The target is a CinA family protein from Corynebacterium variabile.

Target sequence: VGGGAGEFGLVSRRRRELPDPVKQDLLGVAPGPVISREAVTAMVEGVCRLTGAEPAVAVSGSAGPHEQEGQPAGTVWIAVSVDHRVRSEKKHCDGEPEEVLVATEKRALEFLVEEMEREARQ

Starting binder sequence: VAIVINDFFPGSPEGFERARERPDALAEDPDVDRVAGVFEEDEEGNPRHAIYVVEASREGVRRLLRE

Predicted structure:
């Protein structure tokens, strides 16, 4: 059975960067650094187009242990889109890569919920 | 609601393996509608990069945060 709502397609390639056309075609991310406010903003906007869903949140970061794009391990950008307004933040997550993943997901969900609730009160 | 995770794991096979496990767990969650992703490995098969999208209801997101 192909599974329910969450079919997962895997692409396993021998060593390479994720191809730029995939990011550009799927999410509309401009060429350049992807751990950045600009890229994560493009990602959140892109997923809204791709899925037709709003609100949305996007995260772009490096869990480490090594740096990526000159950014220290644990550097994460998060962007949320609620009611077609985008807000973003940069966060540093301490710890091992696994801890960074957990903290990143939690903060992304927190940020999204905060923004959804702010809009609901207005 | 759509959630995009784009994370790099240079030199951390354990971190990447947890990143692979999370989409599978979410795909089985009744509050999650859809999960799709791409995972990239280096030439030796060491994981480096995960990008995946999760779709869920607003209430599903609130429940996931509480967990």
């Amino acid at each position: 059975v192909g599974g329910g709502a969450g079919e997962f397609g895997l692409v396993s390639r021998r060593r390479r960067e994720l191809p730029d056309p995939v990011k550009q075609d799927l999410l509309g991310v401009a060429p350049g650094p992807v751990i950045s406010r600009e890229a994560v903003t493009a990602m959140v906007e892109g997923v809204c187009r791709l899925t037709g869903a709003e609100p949305a949140v996007a995260v772009s970061g490096s869990a480490g242990p090594h740096e990526q794009e000159g950014q220290p391990a644990g550097t994460v950008w998060i962007a949320v889109s609620v009611d077609h307004r985008v807000r973003s933040e940069k966060k540093h997550c301490d710890g091992e890569p696994e801890e960074v993943l957990v903290a990143t997901e939690k903060r992304a969900l927190e940020f999204l919920v905060e923004e959804m609730e702010r809009e609901a009160r207005q | 609601v759509a959630i995009v995770i784009n994370d790099f794991f240079p030199g951390s096979p354990e971190g990447f393996e947890r990143a692979r496990e999370r989409p599978d767990a979410l795909a089985e969650d009744p509050d999650v509608d859809r999960v799709a992703g791409v995972f990239e490995e280096d030439e030796e098969g060491n994981p480096r990069h995960a990008i995946y999208v999760v779709e869920a209801s607003r209430e599903g997101v609130r429940r996931l945060l509480r967990e």

All structures and outcomes here come from a structural model, so they are plausible predictions that no measurement has confirmed.

What does I3R+F9E do to the starting binder, whose first-strand Ile3 rests on target Val57 and whose loop residue Phe9 lies against target Ala63 and Leu101?

This mutant is predicted to bind far worse, and the model cannot place it reliably. Putting charges on hydrophobic contacts is the likely cost, though either mutation could be responsible.

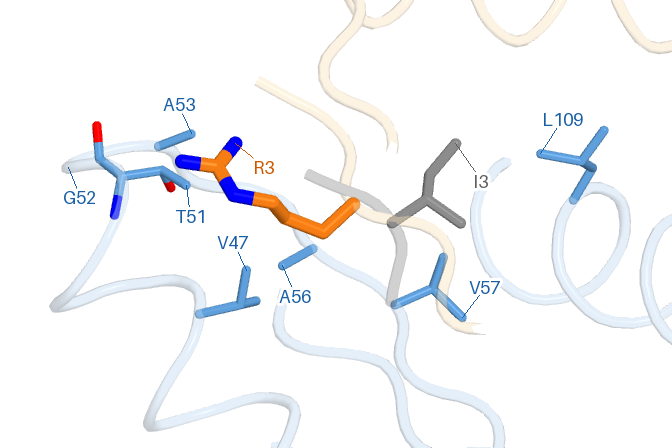
I3R near target Val57, with the mutant laid onto the earlier pose, the old side chain gray, the new one orange and target residues blue. Only one of the repeated predictions is pictured each time, with dashes for its possible hydrogen bonds; the text counts only contacts that most of the models share.

What about E41Q+H49R? Binder Glu41, in the second strand, grazes target Arg13, Arg14 and Arg16, while His49, in the third, has no lasting contact.

The predicted effect is positive, and this mutant becomes the incumbent, the best design so far. Gln41 has no steady partner, but Arg49 hydrogen-bonds to target Gln24. Binder Pro10 gains a backbone hydrogen bond with target His66, while binder Ser12 leaves target Pro97. Arginine's reach may help, although the mutations are not tested separately.

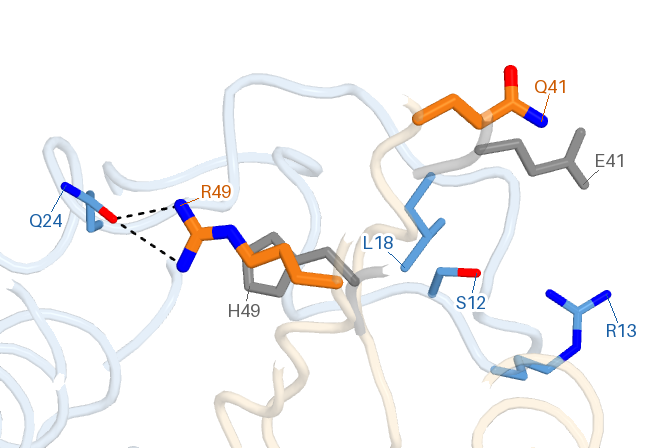
E41Q+H49R with target Ser12, Arg13, Leu18 and Gln24.

How does N6L+D24R fare? Binder Asn6, in the first strand, touches target Met43, hydrogen-bonds to Ser60 and pairs its backbone with Val59 and Gly61. Asp24, in the binder's first helix, has no regular partner.

The mutant underperforms the incumbent in silico. The binder shifts, Leu6 merely leans on target Val59, and Arg24 finds no contact. Losing the hydrogen bonds at position 6 probably loosens the strand pairing.

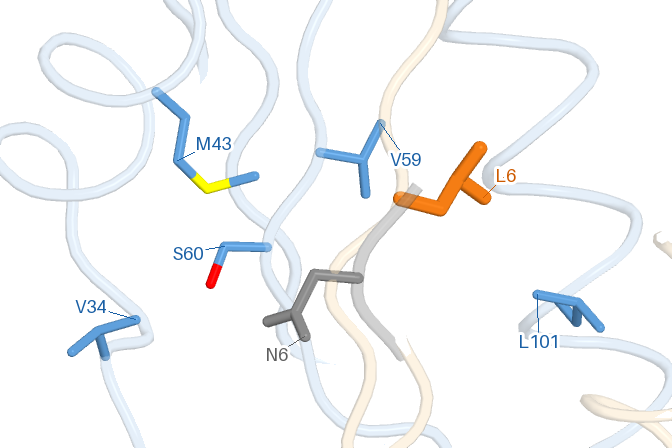
N6L among target Val34, Met43, Val59, Ser60 and Leu101.

And N6L alone, replacing the same asparagine beside target Met43 and Ser60?

It is expected to be a much weaker binder than the incumbent. Leu6 meets target Val59 and Glu105, the hydrogen bonds again vanish, and binder Ile5, Asp7 and Phe8 lose contacts as the pose moves. This mutation is harmful by itself, probably because leucine cannot supply asparagine's polar anchor. The contacts do not explain the smaller loss with D24R.

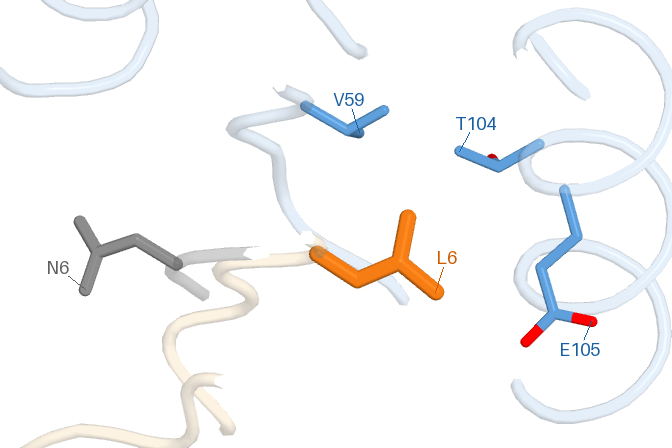
N6L near target Val59, Thr104 and Glu105, with the old binder laid onto the new pose.

What happens with P10L, where the binder's loop proline sits against target Gly64 and His66 and shares a backbone hydrogen bond with the latter?

Binding is predicted to be worse. Leu10 still touches His66, but the hydrogen bond and the Gly64 contact go, and binder Phe8 slips off target Ser62. Proline's rigidity may hold this loop in a shape that fits.

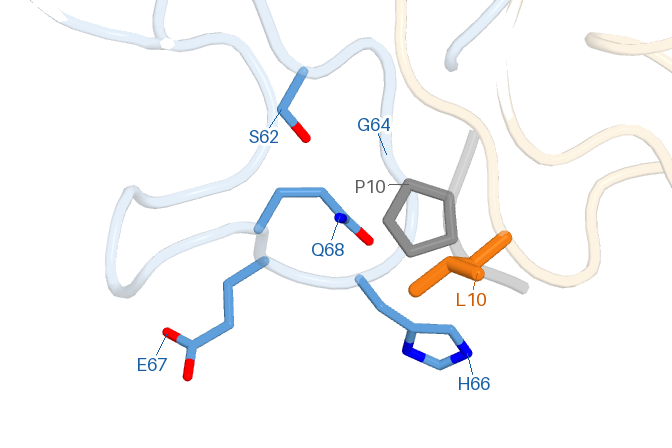
P10L beside target Ser62, Gly64, His66, Glu67 and Gln68.

Does P23V+I51T make a difference? Pro23, in the binder's first helix, has no steady target contact, and third-strand Ile51 only brushes target Lys23 and Leu27.

The predicted effect is about neutral, so the incumbent stays. Neither new residue engages the target, though binder Ser12 returns to target Pro97. Such marginal positions may have little to lose.

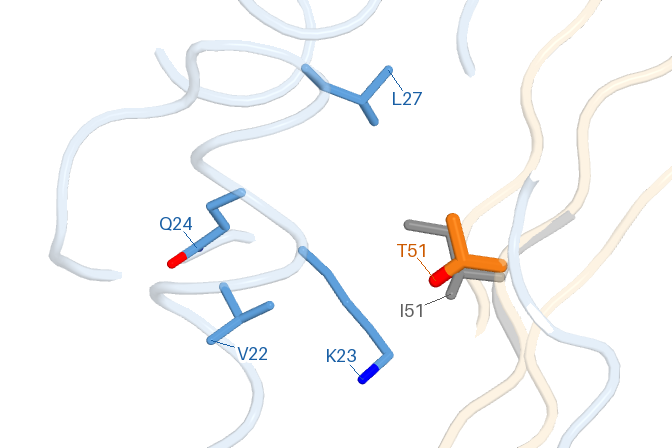
I51T near target Val22, Lys23, Gln24 and Leu27.

What of P23V+E67Q, which pairs that helix mutation with one at the binder's last residue, Glu67, also without a steady partner?

This mutant far outperforms the incumbent in silico and replaces it. Neither Val23 nor Gln67 holds on to the target, but the pose adjusts, bringing binder Ser12, Ala19 and Val38 against target Pro97, Leu101 and Pro21, respectively. The benefit may be indirect, through the binder's shape or charge. Since P23V was also in a neutral pair and E67Q is never tried alone, neither can be credited.

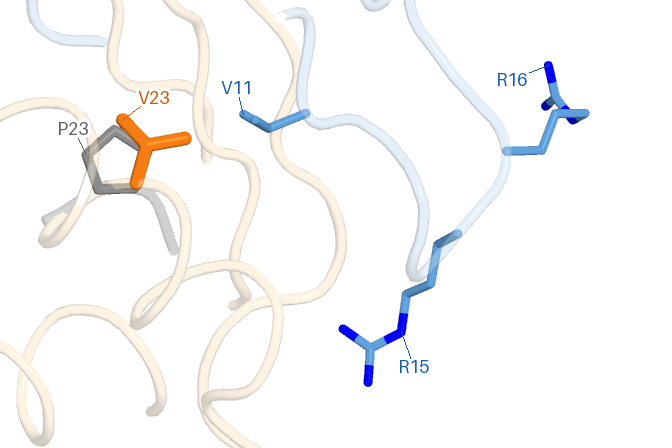
P23V with target Val11, Arg15 and Arg16.

How does the second helix take V61L, where binder Val61 contacts target Leu112?

The mutant is predicted to bind much worse. Leu61 reaches target Leu109, Leu112, Val113 and Met116, yet elsewhere binder Arg49 loses its hydrogen bond to target Gln24 and binder Val38 leaves target Pro21. The larger side chain may wedge against the target helix at the expense of the wider fit.

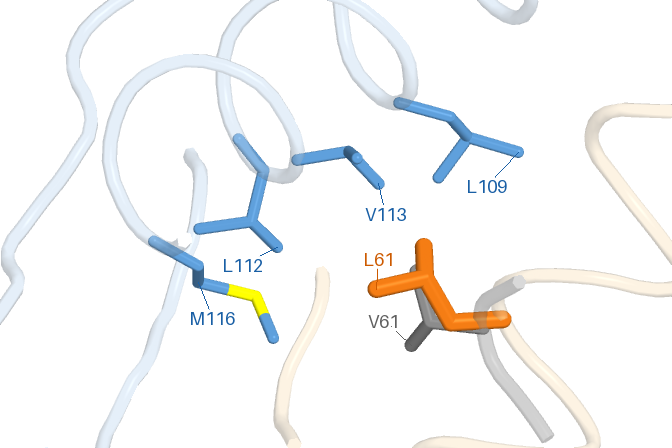
V61L against target Leu109, Leu112, Val113 and Met116.

What comes of N6F+V53L? Binder Asn6 hydrogen-bonds to target Val59, Ser60 and Gly61, and third-strand Val53 touches target Leu18 and Val47.

The predicted effect is strongly negative. Phe6 contacts target Leu27 and Met43 and keeps the backbone link to Val59, but those to Ser60 and Gly61 disappear. Leu53 loses touch with the target as the binder shifts. This fits a need for a small polar residue at position 6, though V53L may share the blame.

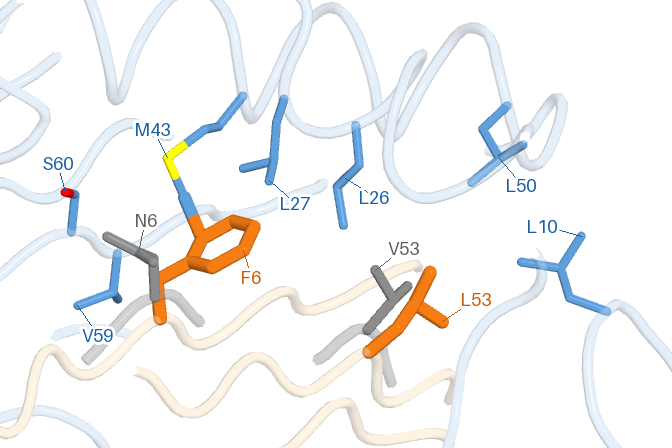
N6F+V53L among target Leu10, Leu26, Leu27, Met43, Leu50, Val59 and Ser60.

Where does A2I+R49Q lead? First-strand Ala2 sits on target Val47 and pairs its backbone with Pro55 and Val57, while binder Arg49 hydrogen-bonds to target Gln24.

A much weaker binder is expected. Ile2 keeps the pairing and adds target Thr51 and Ala53, and Gln49 bonds to target Lys23 instead. However, the pose moves, and binder Val4, Phe8 and Pro10 each give up a contact. Crowding at position 2, the lost Gln24 bond or both could account for it.

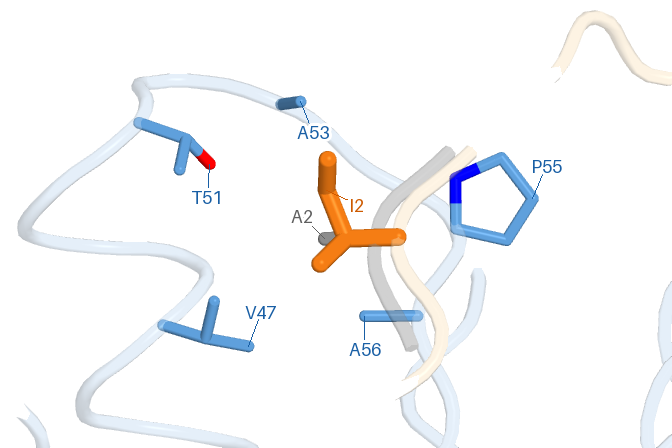
A2I beside target Val47, Thr51, Ala53, Pro55 and Ala56.

What does F8W do at the end of the binder's first strand? Phe8 nestles among target Val34, Ile35, Ser62 and Gln68, with backbone hydrogen bonds to Gly61 and Ala63.

It underperforms in silico. Trp8 retains the backbone bonds and touches Val34 and Gln68, but loses Ile35 and Ser62. The larger ring probably cannot settle as well into this pocket.

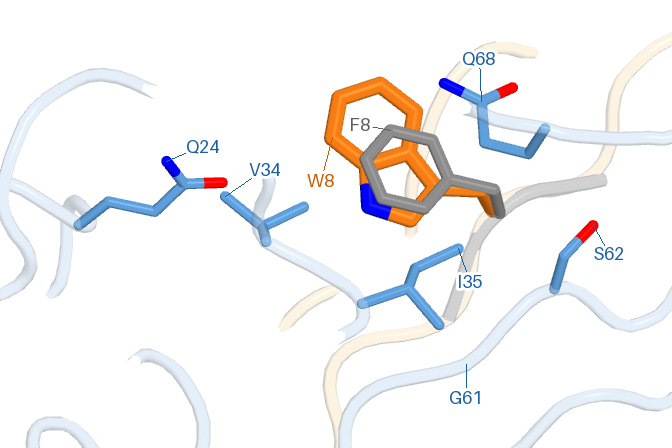
F8W among target Val34, Ile35, Gly61, Ser62 and Gln68.

How about the loop mutations D29E+E43F? Binder Asp29 has a hydrogen bond to target Arg14 involving the backbone, and binder Glu43 has no steady contact.

Predicted binding is far worse. Neither new residue holds the target, and the shifted pose puts binder Glu40 near the like charge of target Asp20. That repulsion and the lost Arg14 bond may both contribute.

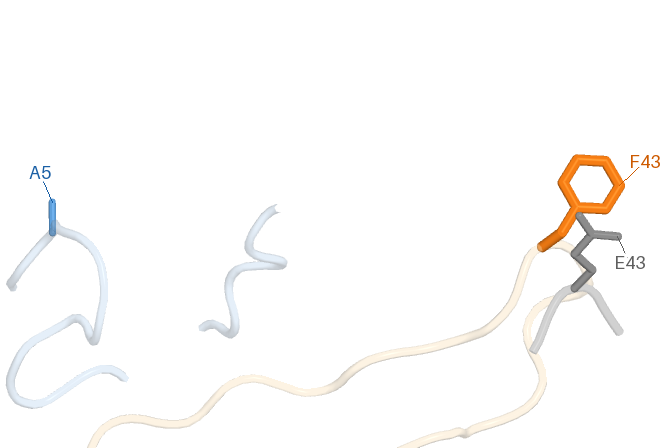
E43F near target Ala5.

What follows from A36E, in the binder's second strand, where Ala36 lies against target Leu18?

The predicted effect is large and negative. Glu36 meets target Phe8 instead, the binder moves, and its Ala19, Val38 and Arg49 lose their holds on target Leu101, Pro21 and Gln24. A longer, charged side chain seems poorly suited to these hydrophobic neighbors.

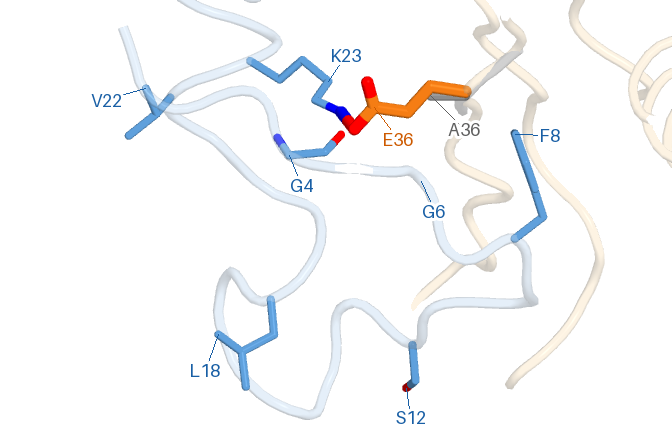
A36E with target Phe8, Ser12, Leu18, Val22 and Lys23.

How does I5P+V38A turn out? Binder Ile5, midway along the first strand, rests on target Val59, and second-strand Val38 contacts target Glu7 and Pro21.

This mutant is expected to be a far weaker binder. Pro5 only skims target Val57 and Val59, Ala38 makes no lasting contact, and binder Asn6 and Phe8 lose their backbone bonds to target Gly61. Proline, lacking an amide hydrogen, probably distorts the strand, though trimming Val38 may also matter.

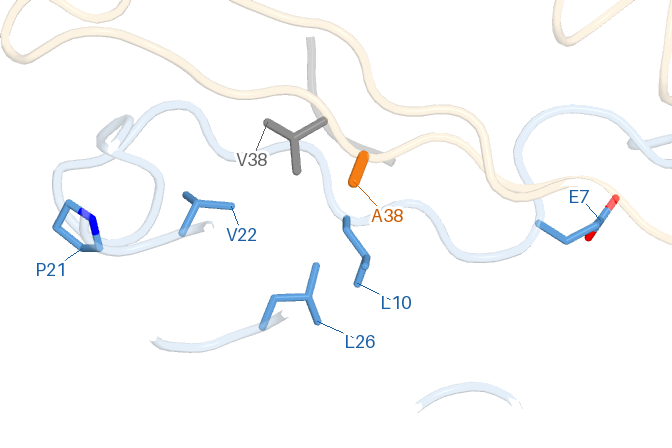
V38A near target Glu7, Leu10, Pro21, Val22 and Leu26.

What is the effect of E28R+D29E? Binder Glu28, in the first helix, grazes target Arg14, the residue to which binder Asp29 hydrogen-bonds.

The mutant is predicted to bind worse. Neither replacement keeps contact, and Arg28 may repel the target's arginine. Both mutants containing D29E lose the Arg14 bond, but neither isolates that mutation.

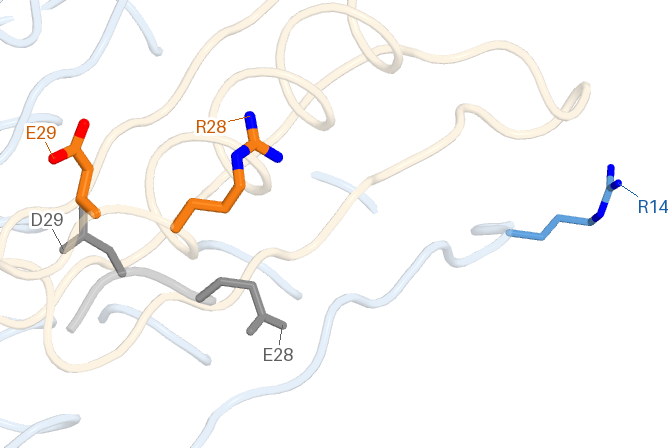
E28R+D29E beside target Arg14.

What does G15A do in the binder's first helix, where Gly15 makes only glancing contact with target Pro97, Glu98 and Leu101?

It outperforms the incumbent in silico and takes its place. Ala15 settles against Pro97 and Glu98, and binder Ser12 gains a hydrogen bond to the backbone of target Gly64, although binder Val53 leaves target Leu18. The added methyl likely fills a small gap, and alanine also favors a helix more than glycine does.

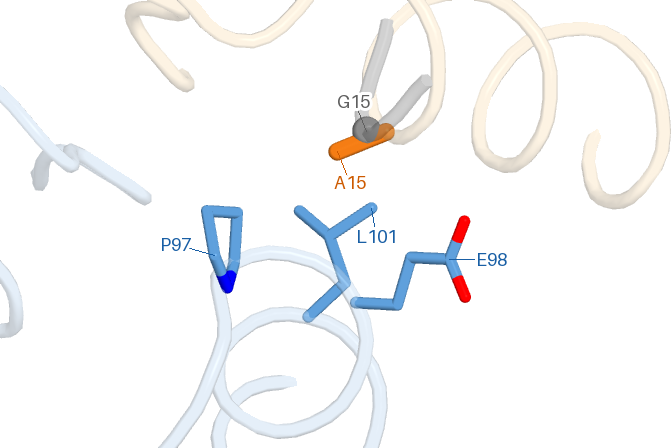
G15A against target Pro97, Glu98 and Leu101.

Which design is best overall? It carries G15A+P23V+E41Q+H49R+E67Q and is predicted to bind far better than the starting design, with a confidently modelled interface.

Final binder sequence: VAIVINDFFPGSPEAFERARERVDALAEDPDVDRVAGVFEQDEEGNPRRAIYVVEASREGVRRLLRQ

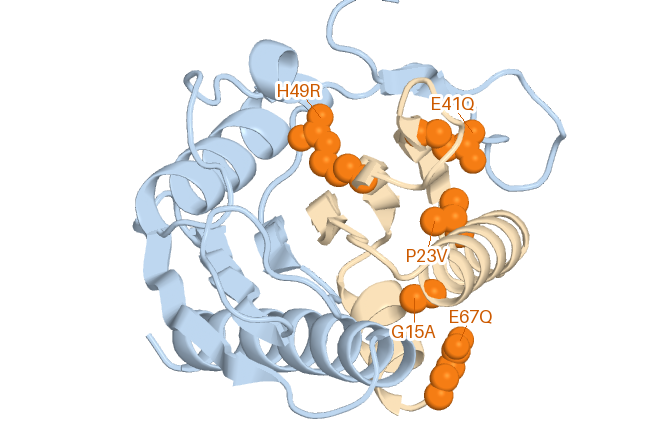
The final complex, with the target pale blue, the binder pale orange and side chains that differ from the start as orange spheres.

So what does this target want from a binder?

The predictions favor an intact first strand, with binder residues 2, 4, 6 and 8 hydrogen-bonding along the target backbone from Pro55 to Ala63. Position 6 suits asparagine, which also bonds to target Ser60, and position 8 suits phenylalanine, beside target Val34 and Ile35. Proline at 10 fits the target loop at His66. Paired mutations also suggest keeping position 2 small and positions 3, 5 and 9 hydrophobic.

Around that strand, the model prefers compact side chains: alanine at 15 against target Pro97, alanine at 36, and valine at 61 against target Leu112. The best design also has Arg49 bonding to target Gln24, and salt bridges, untested by mutation, from binder Arg22, Arg58 and Arg62 to target Glu105, Glu119 and Glu117.

The predictions argue against charges on hydrophobic patches, proline within the pairing strand, hydrophobic replacements for binder Asn6, and extra bulk at positions 8 and 61. A larger side chain can gain neighbors and still weaken predicted binding if contacts elsewhere are lost.